Q: The target is a Mov34/MPN/PAD-1 family protein from Ilumatobacter.

Target sequence: MIEISRDAYNQIIGEALDEYPLEMCGLLVGPSPDRAPEFHATRNDDASARVYTVNPKDFMRIDMAADERGWEINGVVHSHTHSEPYPSATDVAAAVGPHWHYVIVSLKRQAPEVRSYRIADGEIIEEQIAVL

Starting minibinder sequence: MRRRRRFKQLFRFFFKLFRGQLKEILEEFEKAVKKGDDDSEDVKKAKRKLIELLELFEDYMERFSKRILKFLRR

The predicted pose of the binder on its target:
Amino acid sequence: MIEISRDAYNQIIGEALDEYPLEMCGLLVGPSPDRAPEFHATRNDDASARVYTVNPKDFMRIDMAADERGWEINGVVHSHTHSEPYPSATDVAAAVGPHWHYVIVSLKRQAPEVRSYRIADGEIIEEQIAVL
Amino acid sequence: MRRRRRFKQLFRFFFKLFRGQLKEILEEFEKAVKKGDDDSEDVKKAKRKLIELLELFEDYMERFSKRILKFLRR
Repeated sequence: MIEISRDAYNQIIGEALDEYPLEMCGLLVGPSPDRAPEFHATRNDDASARVYTVNPKDFMRIDMAADERGWEINGVVHSHTHSEPYPSATDVAAAVGPHWHYVIVSLKRQAPEVRSYRIADGEIIEEQIAVL
Repeated sequence: MRRRRRFKQLFRFFFKLFRGQLKEILEEFEKAVKKGDDDSEDVKKAKRKLIELLELFEDYMERFSKRILKFLRR
């Protein structure tokens, strides 16, 4: 389970809608592994409706700011503009380890659908999102 | 929970971004050379992108190393 603040959850959806038809991406930041009071949008260097790459300068900035306050990046968020809120083969191949949360916002349907996953050794495990 | 494992994931993520950008720059360079525009703005642009990427990598590795040292010395 990942706990996401109401503000961060709303920002995730808002950024996904603002970037449509391109994929949005960004990072989850929090004081502990499974708490994300903050979402930080990042530039998607791919500028694509099908793939995403977090801008490395944005990644550095967010990582350093989090570390200064004793927080850490604990997840990555991206949107799927025309597919299910489920990790693609590309998403699984790009996963960096089991301890991050992989949050996907799907805009395939009229209402946005948000899901969260753990990805370990190619295995996808859905987890609950608690919005606080 | 081990902070050492979180350093591994952070490094893997950053290195993936670095590798992706390097590949893109090298492809741009190859295209520019293939067109025969060796003095072109395309070649100058690719060089500038490469320098910026290498500087970013050096800066991040220095900061990352300091964080690891701080952890090990605690």

A: All structures and outcomes here come from computational predictions of the binding interface, not from measurements.

Q: What does L17F, in the binder's first helix, do?

A: It brings a large predicted loss. Binder L17 rests against target V54, P56 and F59, whereas the variant cannot be placed reliably. The ring may be too bulky for that spot. The starting design remains the incumbent, the best so far.

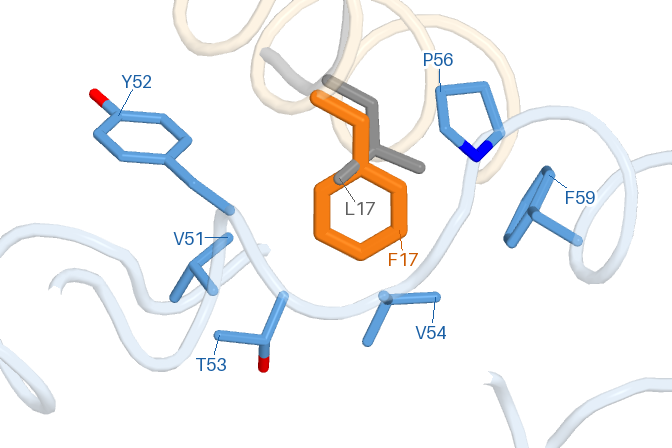
L17F near target V54, P56 and F59, with the old side chain gray, the new one orange and target residues blue. In every panel, a dashed line is a polar contact in that particular model; the text counts only contacts that most of the models share.

Q: And Q21I, further along that helix?

A: It is predicted to diminish binding and is dropped. Binder Q21 hydrogen-bonds to target D45 and touches P56. The variant's placement is uncertain, but an isoleucine side chain cannot make that bond, a plausible reason for the loss.

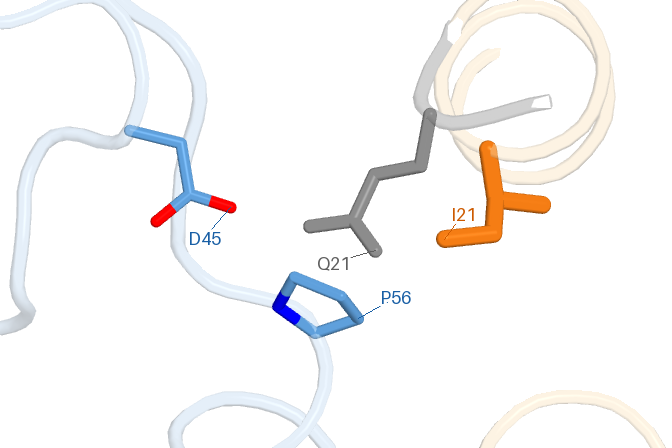
Q21I laid onto the incumbent's pose, beside target D45 and P56.

Q: What about Q9E, earlier in the helix?

A: The modelled interaction gets stronger, making this the incumbent. Like glutamine, the glutamate lies against target V96, G97, H99 and W100 and bonds to the H99 backbone. It adds another hydrogen bond to H99, which may explain the gain, along with new bonds from binder R6 to target E72 and binder K16 to target A93.

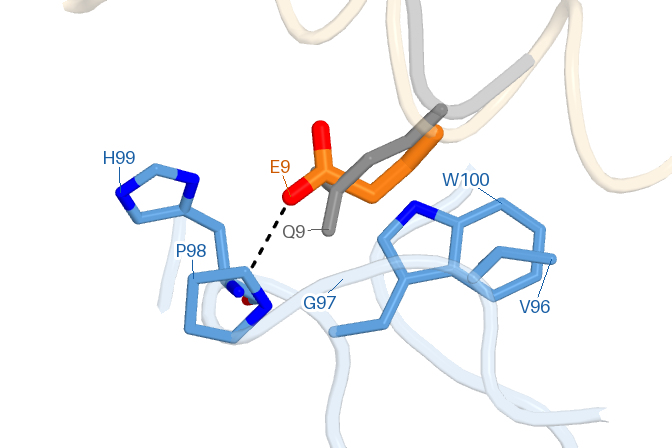
Q9E beside the target loop from V96 to W100.

Q: How do L10A and K16N fare together in the first helix?

A: Predicted binding is about the same, so the incumbent stays. Binder L10 gives up its contact with target I73, and K16 its hold on target A93 and A94. The shorter replacements only graze the surface, and binder Y60 loses a hydrogen bond to target D63. The contacts don't explain why this costs so little.

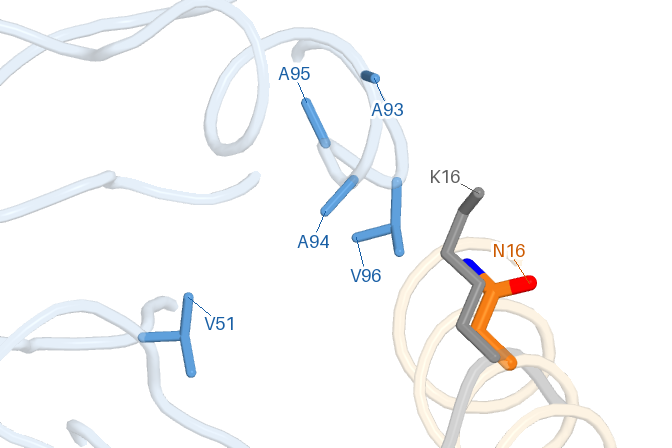
K16N near target A93, A94, A95 and V96.

Q: What happens with R67N, in the second helix?

A: The modelled interaction gets weaker, and arginine stays. Binder R67 forms salt bridges with D63 and D67 on a target helix, while the short, neutral asparagine hardly reaches D67. Losing that charge pairing is the likely cause, though binder K16 and Y60 also lose contacts.

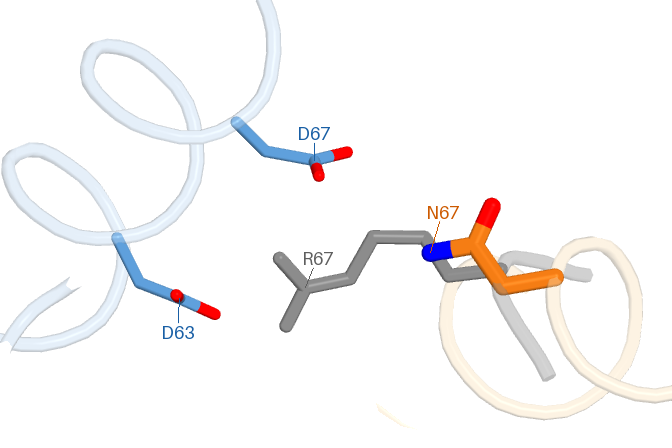
R67N opposite target D63 and D67.

Q: And F14M with R67H, one in each helix?

A: The pair is predicted to diminish binding sharply and is discarded. In the incumbent, binder F14 meets target F59 and R67 pairs with the two aspartates; the variant has no dependable pose. Removing either the phenyl ring or the positive charge could hurt, and their shares can't be separated.

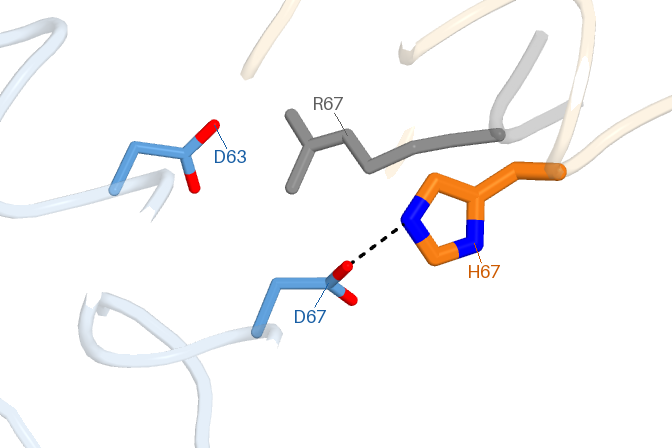
R67H with target D63 and D67.

Q: What comes of K16Q and L17A, neighbours in the first helix?

A: A predicted gain, and both join the incumbent. Binder Q16 hydrogen-bonds to the target backbone at A94 instead of A93. Binder A17 keeps only target P56 from leucine's contacts, and binder F14 now reaches P56 too, although E9 loses its added bond to target H99. Given L17F, a small residue at 17 may help the helix settle, but neither edit is tested alone.

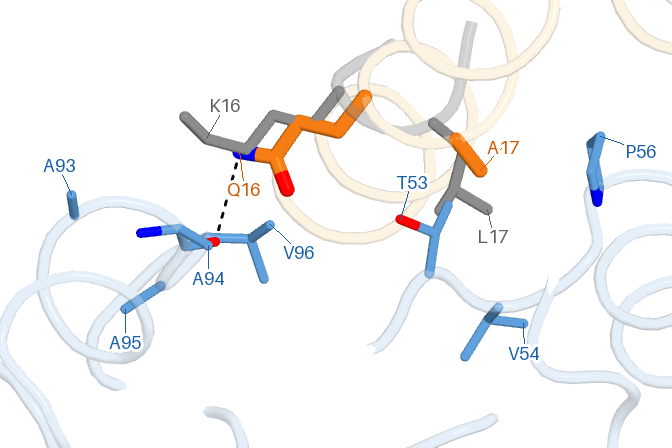
K16Q and L17A near target V54, P56, A93 and A94.

Q: How about R5H and E9W, near the start of that helix?

A: They give a predicted loss and are not kept. Binder R5 has no stable partner, and histidine only brushes target E72. Binder W9 still lies along the target loop but touches P98 in place of W100. It may fit there less well than glutamate, though R5H could contribute.

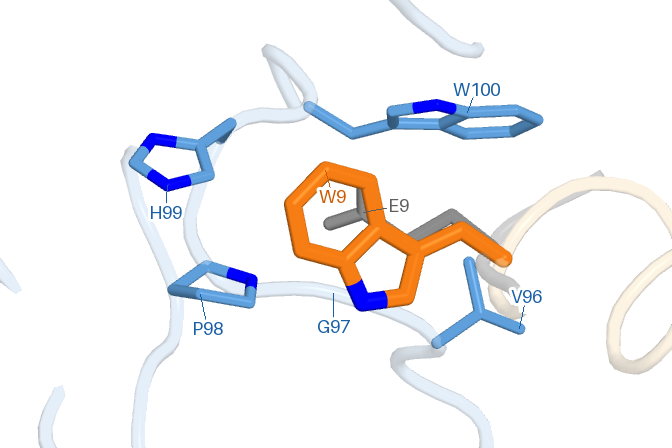
E9W along target V96, G97, P98, H99 and W100.

Q: What does adding a hydroxyl with F14Y do?

A: It is predicted to diminish binding, so phenylalanine remains. Either ring contacts target P56 and F59, but binder R6 and L10 lose packing against target E72, as does Q21 against target D45. Perhaps accommodating a polar group on this nonpolar patch nudges the helix.

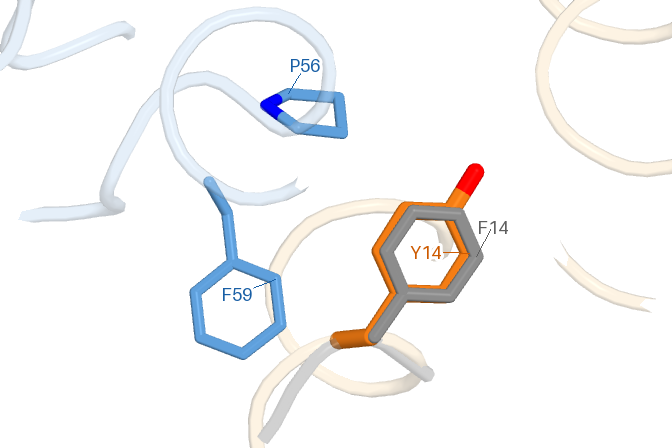
F14Y against target P56 and F59.

Q: And D59N, in the second helix?

A: The modelled interaction holds steady, and the incumbent stands. Both side chains lean on target M60, suggesting that the negative charge matters little here.

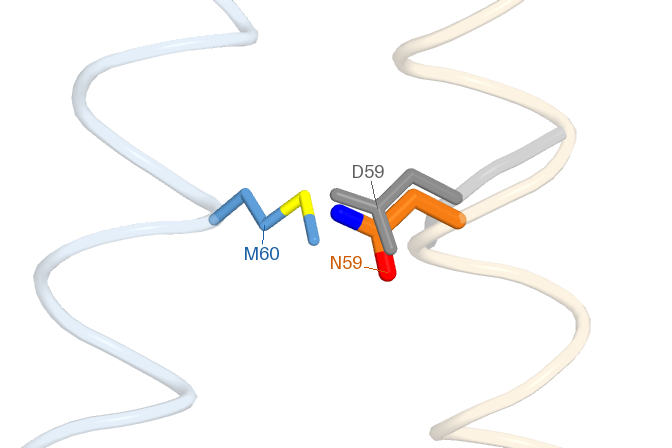
D59N beside target M60.

Q: What about R63P, a turn further on?

A: Predicted binding hardly changes, and the edit is left behind. Proline touches target M64 as arginine does, while binder L10 and Y60 gain contact with target F59 and other contacts lapse. Proline usually strains a helix, so this tolerance deserves caution.

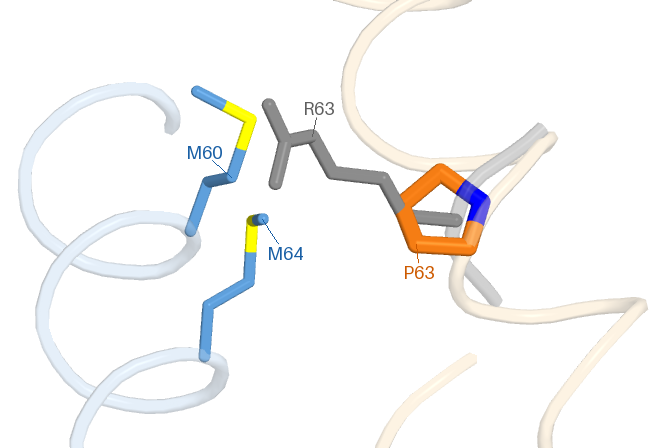
R63P near target M60 and M64.

Q: What if F13R, in the first helix, accompanies R63L?

A: The modelled interaction gets much weaker, and neither is kept. Binder F13 sits in a hydrophobic pocket formed by target L27, V54, F59, V76, V96 and W100. Arginine retains only W100 and pairs with target E72, and the binder shifts. Binder L63 still touches target M64, plus D63 and D67. Since position 63 tolerates proline, the vacated pocket is the likelier cause.

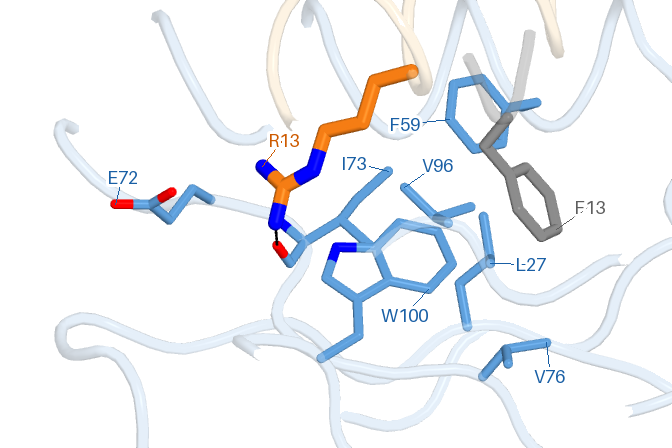
F13R among target L27, F59, E72, V76, V96 and W100.

Q: How do R5F and Q21T do, far apart on the first helix?

A: They are predicted to boost binding and become part of the incumbent. Binder F5, like arginine, finds no lasting partner. T21 preserves the hydrogen bond to target D45 and the packing against D45 and P56 with a shorter side chain. Elsewhere, binder E9 regains its bond to target H99, and E24 meets target D46. The benefit may be indirect and can't be assigned to either edit.

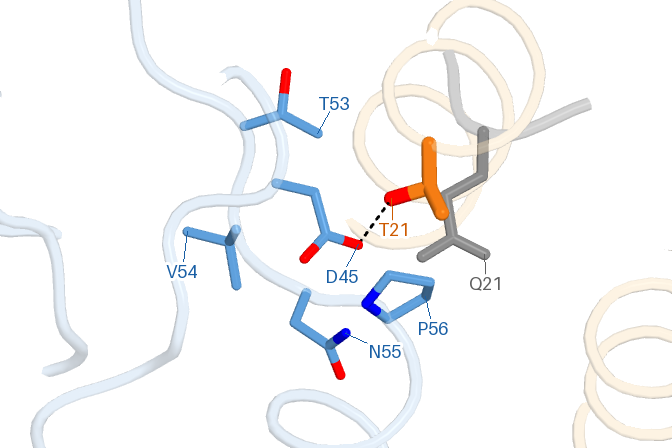
Q21T near target D45, V54 and P56.

Q: And L56V with D59I, in the second helix?

A: This is a predicted gain, and both are carried forward. Binder V56 keeps leucine's contacts with target P56, K57 and M60, and I59 stays against M60. Binder L53 gains contact with target P56, and Y60 with target F59 and D63. Isoleucine plausibly suits methionine better than aspartate does, or the smaller valine may let the helix sit closer.

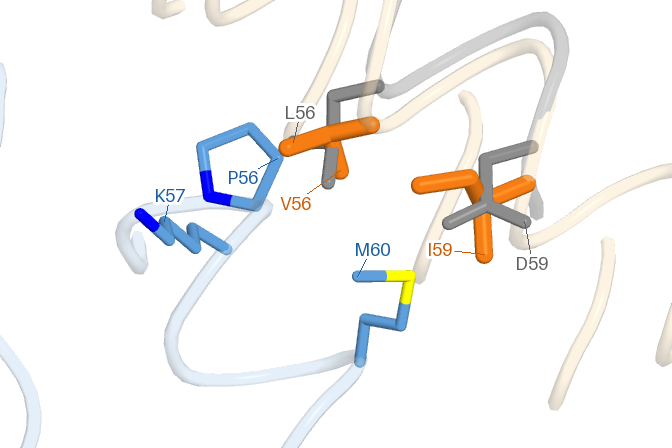
L56V and D59I facing target P56, K57 and M60.

Q: What do E9D and F14E do in the first helix?

A: They cause a large predicted loss and are dropped. Binder E9 bonds to target H99 and F14 covers target P56 and F59, but the variant has no trustworthy placement. Aspartate may be too short for those bonds, and glutamate would put a charge on a nonpolar patch.

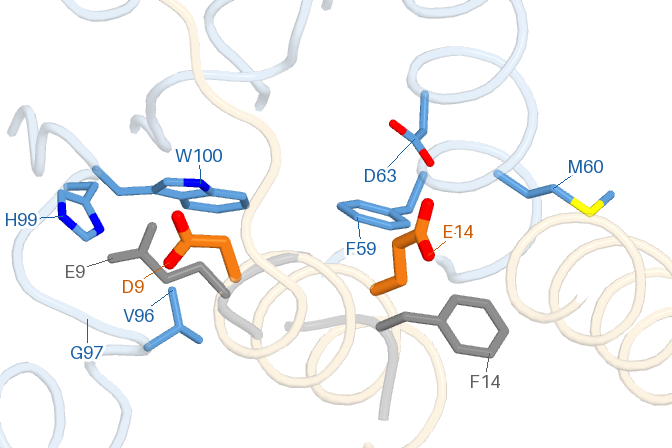
E9D and F14E laid onto the incumbent's pose, near target F59, V96, H99 and W100.

Q: What about F14V alone?

A: The modelled interaction gets far weaker, so F14 stays. Valine loses target P56 and scarcely reaches F59. The binder shifts, with its F13 losing target L27 and V76. Being hydrophobic seems insufficient at 14, where the ring may also help seat its neighbour.

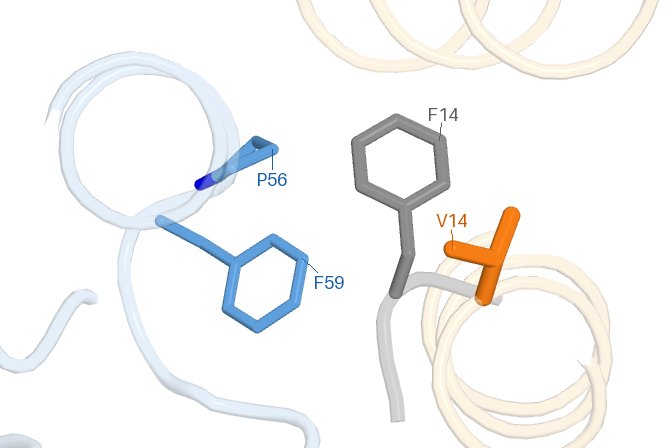
F14V beside target P56 and F59.

Q: And R2Q with E24H, both in the first helix?

A: Predicted binding is essentially unchanged, leaving the incumbent in place. Binder R2 lies near target R118 and binder E24 near target D46, both like-charge pairs. Glutamine makes no consistent contact, and histidine just skims target D45. Those repulsions may simply be mild.

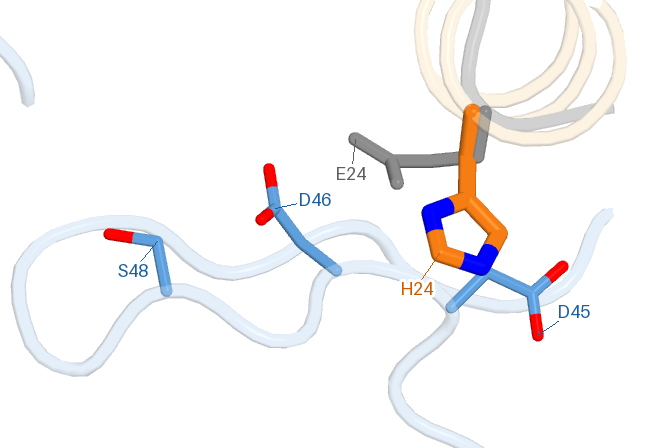
E24H near target D45, D46 and S48.

Q: Which design is best overall?

A: The incumbent carrying R5F, Q9E, K16Q, L17A, Q21T, L56V and D59I, a large predicted gain over the start, with a confidently modelled interface.

Final sequence: MRRRFRFKELFRFFFQAFRGTLKEILEEFEKAVKKGDDDSEDVKKAKRKLIELLEVFEIYMERFSKRILKFLRR

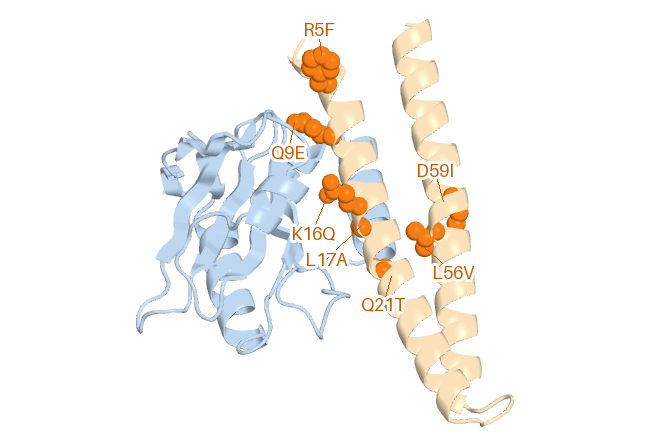
The final complex, with the target pale blue, the binder pale orange and side chains that differ from the start as orange spheres.

Q: What does this target want from a binder?

A: The predictions favor a core of two phenylalanines: binder F13 in the pocket between target F59 and W100, and F14 over target P56 and F59. Around them they favor hydrogen bonding, from binder E9 to target H99, Q16 to the target A94 backbone and T21 to target D45, with a small residue at binder position 17.

On the second helix, they favor nonpolar side chains at 56 and 59 against target M60, and a positive R67 facing target D63 and D67. The choices at binder 16, 17, 21, 56 and 59 come from paired edits, so each is less certain individually. Binder positions 2, 10, 24 and 63 appear more forgiving.

The predictions argue against charge in the core, valine or tyrosine at binder 14, a bulky ring at 17, isoleucine at 21 and removing the positive charge at 67.